The starting design is a 76-residue minibinder that lays a beta sheet against a largely helical face of holo-[acyl-carrier-protein] synthase from a Gammaproteobacteria bacterium.

Target sequence: MIKGIGIDLIDNSRIQVLHEKYGQVFAQKILSEAEIIEFKKSRSPISYLAKHFASKEALSKALGTGLYRRGIFPANLTVDHDDAGKPFFIKNDSLLEVLKSISASNIFLSISDTNSHSTAMVLVE

Starting binder: MAIDVEYEEDNIEIYGEIFINDEDEDPNVLALVQVQYKGGWLMREFIEVPKDSPDKKKEVIEQALKKAREKLKSLQ

Predicted structure:
């Protein structure tokens, strides 16, 4: 049974402005430590930031918690990819607790972008 | 250093973080904010306030409330 769904859309230019102004400080508030390592190697840093932030916003909507509460903070969440390139969230203790509270156990993530926008959809069941 | 933001007024709920980096030369600090209305997602905001503001949390909340009210009015 689907317990929640969330979608998010981000204008990449907003991310670009903030990244140019605040640099690593901004990135560190959006990305986990593991993601920062990947981000520093990325040839498309704005796209990386925007896609990961959109994913975390979408997750917060699907969970029903929103961000910045119950341990659901952008920097506490990690998006990784499997061998086929499919994105997924690492289930940390905060995510596991929230999933249990809504009687869910699975998280599905899909990401798409253009040069100008990044979007993500999350379904929890 | 981060300052947590959590505030509610008129069914507008504001959650976020203000992060401070004393080493950077920008005269402002940045807040990442998510706003909810009646328990549902309304908007995300990036809010800048002066580093020397005597009450950064209050300024972030005031700006977020203003933007939230403008958004709600535009949805009519």
């Amino acid at each position: 049974m689907i317990k929640g769904i969330g979608i998010d859309l981000i204008d990449n230019s907003r991310i670009q402005v903030l990244h140019e102004k605040y640099g690593q400080v901004f990135a560190q508030k959006i990305l986990s430590e593991a993601e920062i390592i990947e981000f520093k190697k990325s040839r498309s840093p704005i796209s990386y930031l925007a896609k990961h932030f959109a994913s975390k916003e979408a997750l917060s909507k699907a969970l029903g918690t929103g961000l910045y509460r119950r341990g659901i903070f952008p920097a506490n969440l990690t998006v990784d990819h499997d061998d086929a390139g499919k994105p997924f969230f690492i289930k940390n203790d905060s995510l596991l607790e929230v999933l249990k509270s809504i009687s869910a156990s699975n998280i599905f993530l899909s990401i798409s972008d253009t040069n100008s926008h990044s979007t993500a959809m999350v379904l929890v069941e | 250093m981060a300052i947590d933001v959590e505030y509610e007024e008129d069914n507008i709920e504001i959650y976020g973080e203000i992060f401070i980096n004393d080493e950077d030369e920008d005269p402002n600090v940045l807040a990442l904010v998510q706003v909810q209305y009646k328990g549902g997602w309304l908007m995300r905001e990036f809010i800048e306030v002066p580093k020397d503001s005597p009450d950064k949390k209050k300024e972030v909340i005031e700006q977020a409330l203003k933007k939230a009210r403008e958004k709600l009015k535009s949805l009519q």

All structures and binding changes here are computed, with no measurement to confirm them.

The binder's Phe19, Leu30, Leu32 and Phe46 cover a hydrophobic patch around target Phe26. Nearby, its Gln34, Trp41 and Arg44 make polar contacts with target Glu57. This design is the first lead, and each variant is built from the current lead.

## Design 1: Y15R, R44K

Against the current lead, the Y15R/R44K variant loses on predicted affinity. Binder Arg15 replaces a hydrogen bond to target Arg69 with a like charge beside it. Binder Lys44 keeps arginine's salt bridge to target Asp8 but loses the one to Glu57 and a hydrogen bond to Leu9's backbone. Either substitution could be responsible.

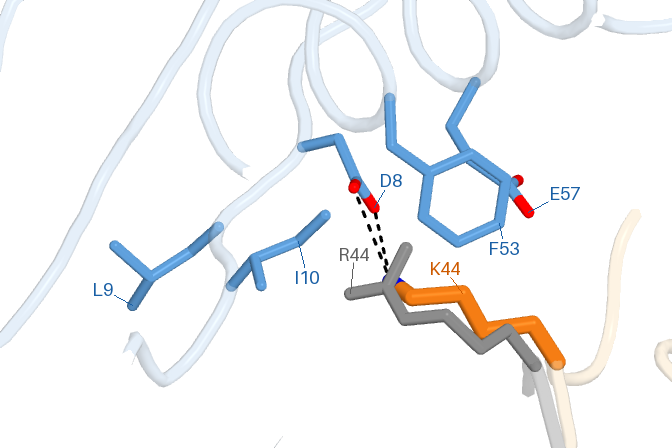
R44K, with the old side chain gray, the new one orange, and target Asp8, Leu9 and Glu57 among the blue residues. Here and below, any dashes link polar atoms that lie close in one sampled model; the text counts only contacts that most of the models share.

## Design 2: F19E, N28F

With F19E and N28F, the complex is expected to form less readily. Binder Phe19 rests on target Val25, Phe26 and Lys29, whereas glutamate only grazes Lys29. The binder's new Phe28 meets target Tyr22, apparently too little to repay that hydrophobic loss.

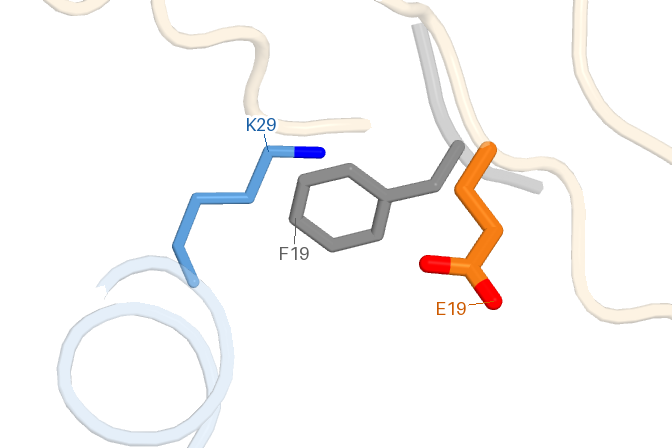
F19E near target Lys29, with the old binder overlaid on the new pose.

## Design 3: Q36L, R44K

The binder with Q36L and R44K is predicted to underperform the current lead badly. Its position 36 stays marginal to the interface, while lysine again gives up the bonds to target Glu57 and Leu9, a plausible part of the cost.

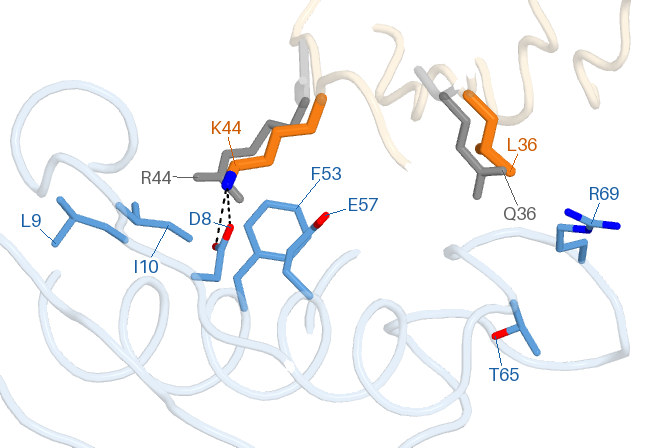
R44K and Q36L with target Asp8, Glu57, Thr65 and Arg69.

## Design 4: N28Q, Q36L

The N28Q/Q36L variant is dropped, as its modelled binding is worse. Binder Gln28 gains a hydrogen bond to target Lys21, and binder Leu36 adds little. The cost may lie elsewhere: the binder's Tyr15 loses its hydrogen bond to target Arg69, and its Phe19 leaves target Phe26.

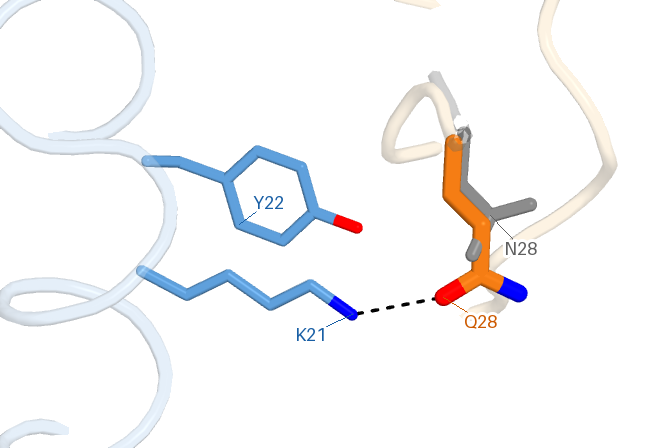
N28Q beside target Lys21 and Tyr22.

## Design 5: D24N, E45D

The computed verdict on D24N with E45D is steady binding, so the lead stays. Binder position 24 remains peripheral. The binder's shorter Asp45 loses the salt bridge to target Arg14, suggesting that this pairing is dispensable.

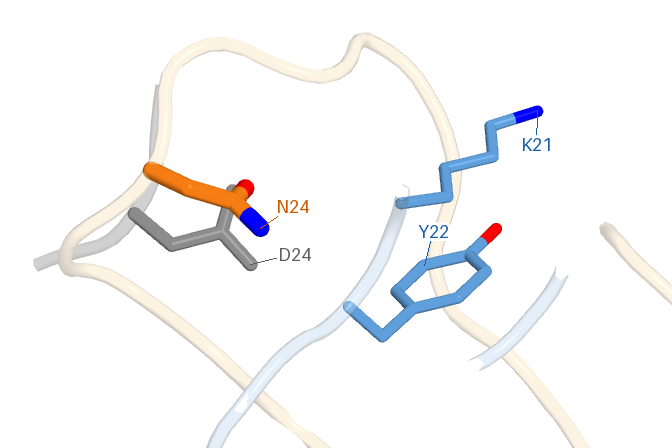
D24N near target Lys21 and Tyr22.

## Design 6: F46L, E48D

Following F46L and E48D, the binder is predicted to bind more weakly. Leucine still reaches target Arg14 and Leu18 but misses Phe26 and Phe53, while aspartate lets go of target Lys21 and Tyr22. The pose shifts, perhaps because both side chains are shorter.

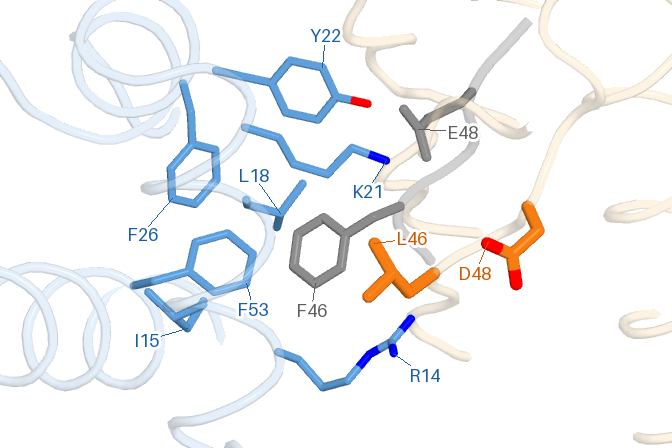
F46L and E48D with target Leu18, Lys21, Tyr22, Phe26 and Phe53.

## Design 7: E17D, R44A

Against the current lead, E17D with R44A loses heavily on computed affinity. Binder Asp17 gains a salt bridge to target Lys29, but alanine erases arginine's bonds to target Asp8, Leu9 and Glu57 along with its packing, probably the larger effect.

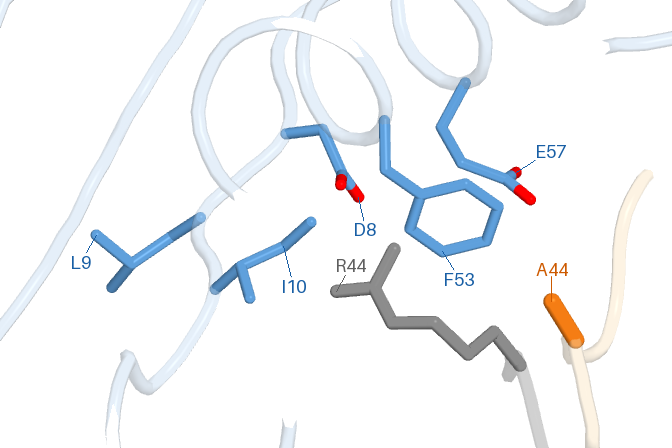
R44A facing target Asp8, Leu9 and Glu57.

## Design 8: G16V, E45I

If the binder takes G16V and E45I, its complex is expected to form far less readily. Neither new residue holds a contact. The salt bridge to target Arg14 goes, but Design 5 tolerates that, so the direct contacts leave this drop unexplained.

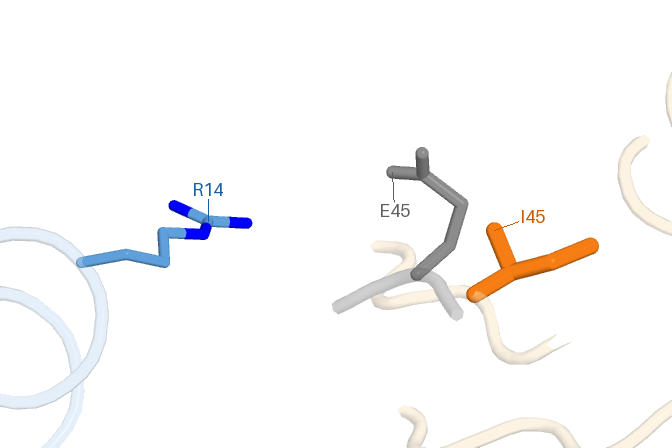
E45I near target Arg14.

## Design 9: L30I, Q36F

The binder with L30I and Q36F is predicted to outbind the current lead, and both substitutions carry forward. Its Ile30 keeps target Leu18 and Tyr22 but loses Phe26. Its Phe36 lies against target Thr65, Gly66 and Arg69, a surface glutamine hardly reaches. The broad ring may supply the gain, though neither substitution is tested alone.

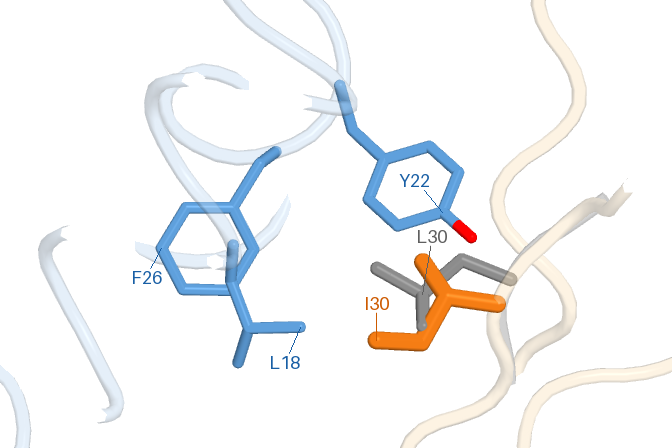
L30I with target Leu18, Tyr22 and Phe26.

## Design 10: I3M, D24E

The I3M/D24E variant is set aside for worse predicted binding. In the current lead, binder Ile3 sits against target Tyr68 and Phe73, and the more flexible methionine holds neither. Binder position 24 has no lasting contact either way, making lost packing the likelier cause.

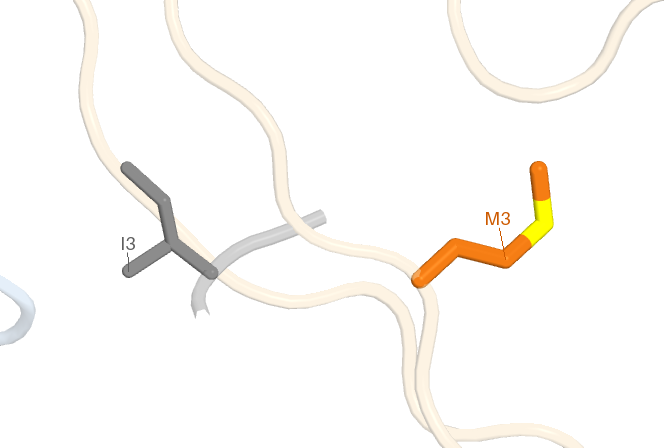
I3M, with the old binder overlaid on the new pose and no target residue close enough to draw.

## Design 11: I3Q, Q34M

The computed verdict on I3Q with Q34M is much worse binding. Binder Gln3 abandons target Tyr68 and Phe73. Binder Met34 still touches target Glu57 and Leu67 but cannot reproduce glutamine's hydrogen bonds to them. Both losses may count.

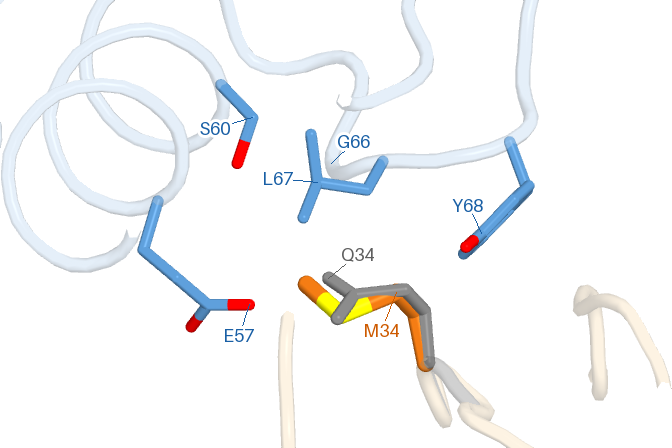
Q34M among target Glu57, Leu67 and Tyr68.

## Design 12: Y15F, D24S

Following Y15F and D24S, modelled binding is far weaker. Phenylalanine leans on target Arg69 just as tyrosine does, and serine merely brushes target Lys21. The binder's N-terminal end loses some packing, but the local contacts do not explain so large a fall.

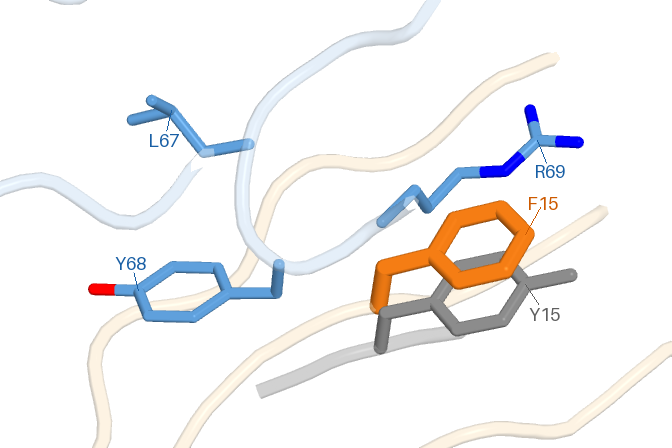
Y15F beside target Leu67, Tyr68 and Arg69.

## Design 13: E17Y, R44K

Against the current lead, the E17Y/R44K variant ties on predicted affinity and is not kept. Tyrosine touches target Lys29 without glutamate's salt bridge, and lysine bonds only to target Asp8. The pose shifts, and new contacts, including a backbone hydrogen bond from binder Phe19 to target Tyr22, may compensate.

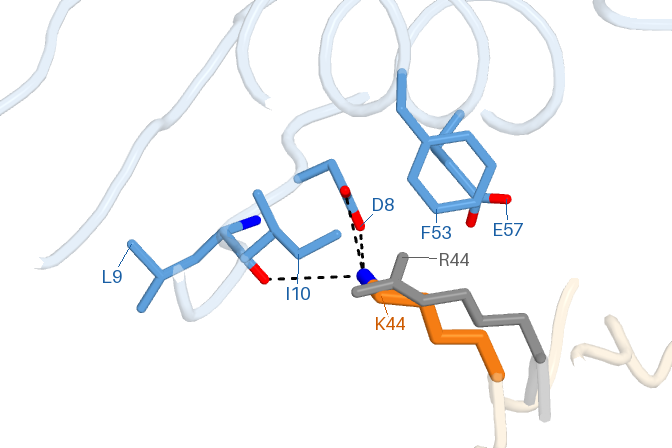
R44K with target Asp8, Phe53 and Glu57.

## Design 14: I3T, Q34M

With I3T and Q34M, the complex is expected to form far less readily. Threonine preserves the contacts with target Tyr68 and Phe73. Methionine adds packing against target Phe53 but again forfeits the hydrogen bonds, hinting that binder position 34 needs a donor.

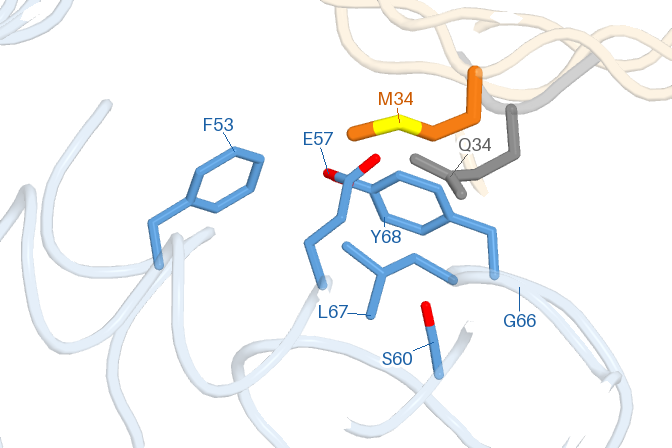
Q34M with target Phe53, Glu57, Leu67 and Tyr68.

## Design 15: Q34H, W41K

The binder with Q34H and W41K falls far short of the current lead in predicted binding. No reliable pose emerges, so any explanation is tentative. Histidine may miss glutamine's hydrogen bonds, and lysine would put a positive charge where tryptophan rests on target Lys61.

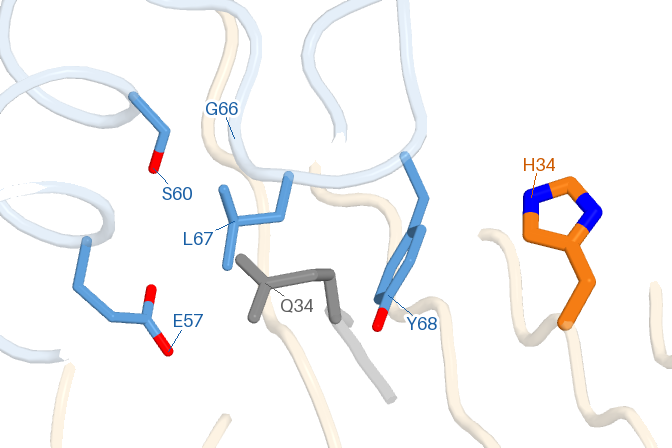
Q34H overlaid on the earlier pose, near target Glu57, Leu67 and Tyr68.

## Design 16: F19L, R44K

The F19L/R44K variant is dropped, with far worse modelled binding. Leucine keeps target Lys29 but loses the target's Phe26 and Ile30, while lysine lacks arginine's bonds to target Glu57 and Leu9. The hydrophobic and polar patches both appear to suffer.

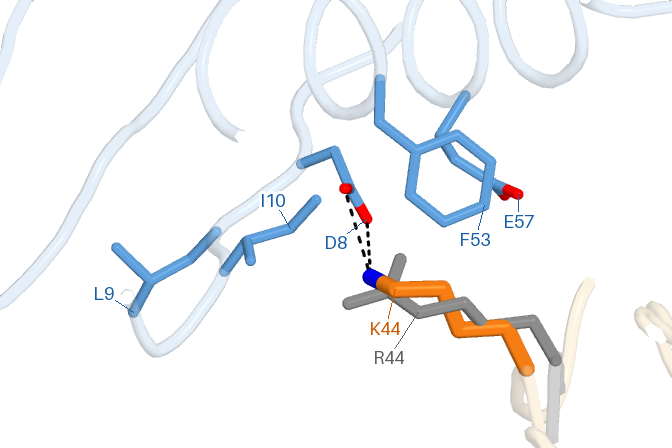
R44K beside target Asp8, Ile10 and Glu57.

## Design 17: D24S, I30T

The computed verdict on D24S with I30T is sharply worsened binding. Threonine retains target Leu18 and Tyr22 and adds a backbone hydrogen bond to the latter, but its hydroxyl may suit that greasy patch poorly. Serine only skims target Lys21, yet it also features in Design 12 and cannot be cleared.

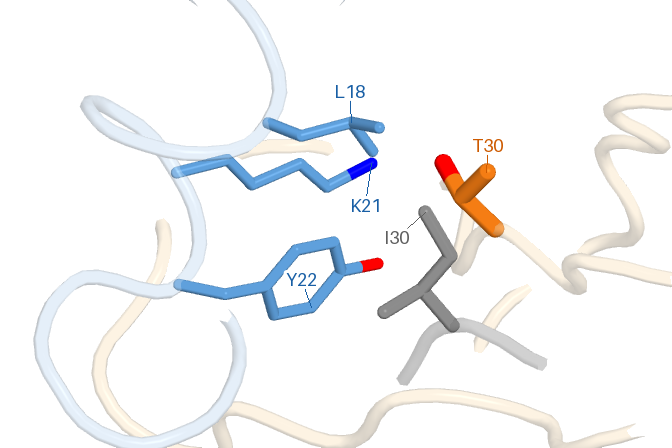
I30T with target Leu18, Lys21 and Tyr22.

## Design 18: E17T, Q34R

Following E17T and Q34R, the binder is predicted to bind more strongly and becomes the current lead. Arginine turns glutamine's hydrogen bond with target Glu57 into a salt bridge and hydrogen-bonds to target Tyr68. Threonine gives up the salt bridge to target Lys29, which binder Asp4 takes over as the pose shifts. Charge pairing at target Glu57 plausibly helps, though the substitutions' effects cannot be separated.

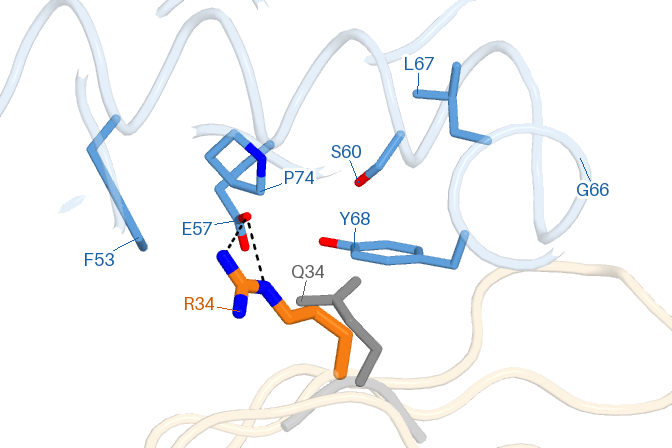
Q34R among target Phe53, Glu57 and Tyr68.

## Design 19: Y15H, R44A

Against the current lead, Y15H with R44A loses heavily on predicted affinity. Histidine preserves tyrosine's contact with target Tyr68, so suspicion falls on alanine, which again removes the bonds to target Asp8, Leu9 and Glu57.

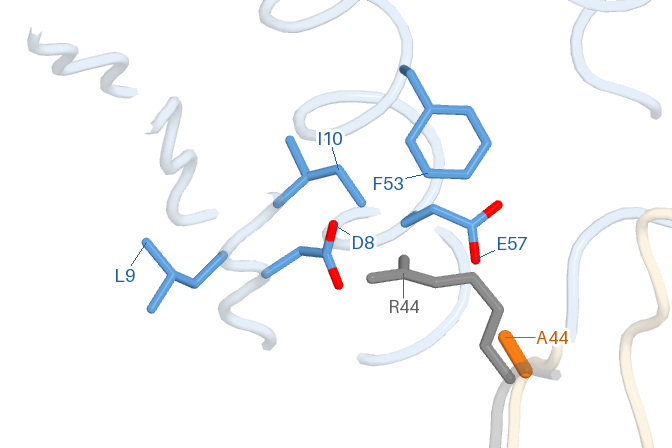
R44A with target Asp8, Leu9, Phe53 and Glu57.

## What the predictions favor

Design 18 is the best overall, carrying E17T, L30I, Q34R and Q36F. Its interface is confidently modelled, and its predicted binding is far better than the starting design's.

Final binder: MAIDVEYEEDNIEIYGTIFINDEDEDPNVIALVRVFYKGGWLMREFIEVPKDSPDKKKEVIEQALKKAREKLKSLQ

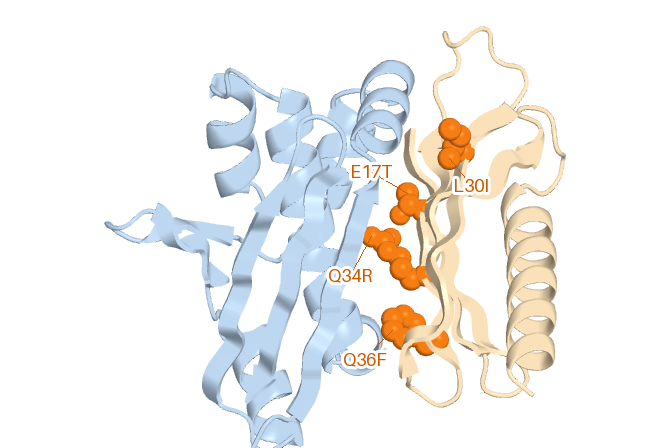
The final complex, with the target pale blue, the binder pale orange and side chains that differ from the start as orange spheres.

The predictions favor arginine at binder positions 34 and 44. Both pair with target Glu57, and the second also reaches target Asp8 and the Leu9 backbone, a spread of bonds that lysine never reproduces. They also favor substantial hydrophobic side chains: the binder's Phe19, Ile30 and Phe46 over the target's Leu18, Tyr22 and Phe26 region, its Phe36 against target Gly64, Thr65 and Tyr68, and its Trp41 on target Lys61. Around these, binder acids pair with target Lys21, Lys29 and Arg69.

In the binder, the predictions argue against alanine at 44, methionine or histidine at 34, and smaller or more polar residues at 19, 30 and 46. Lysine at 44 ties at best. Because every substitution comes with a partner, these preferences are inferences, firmest where the same result recurs with different partners.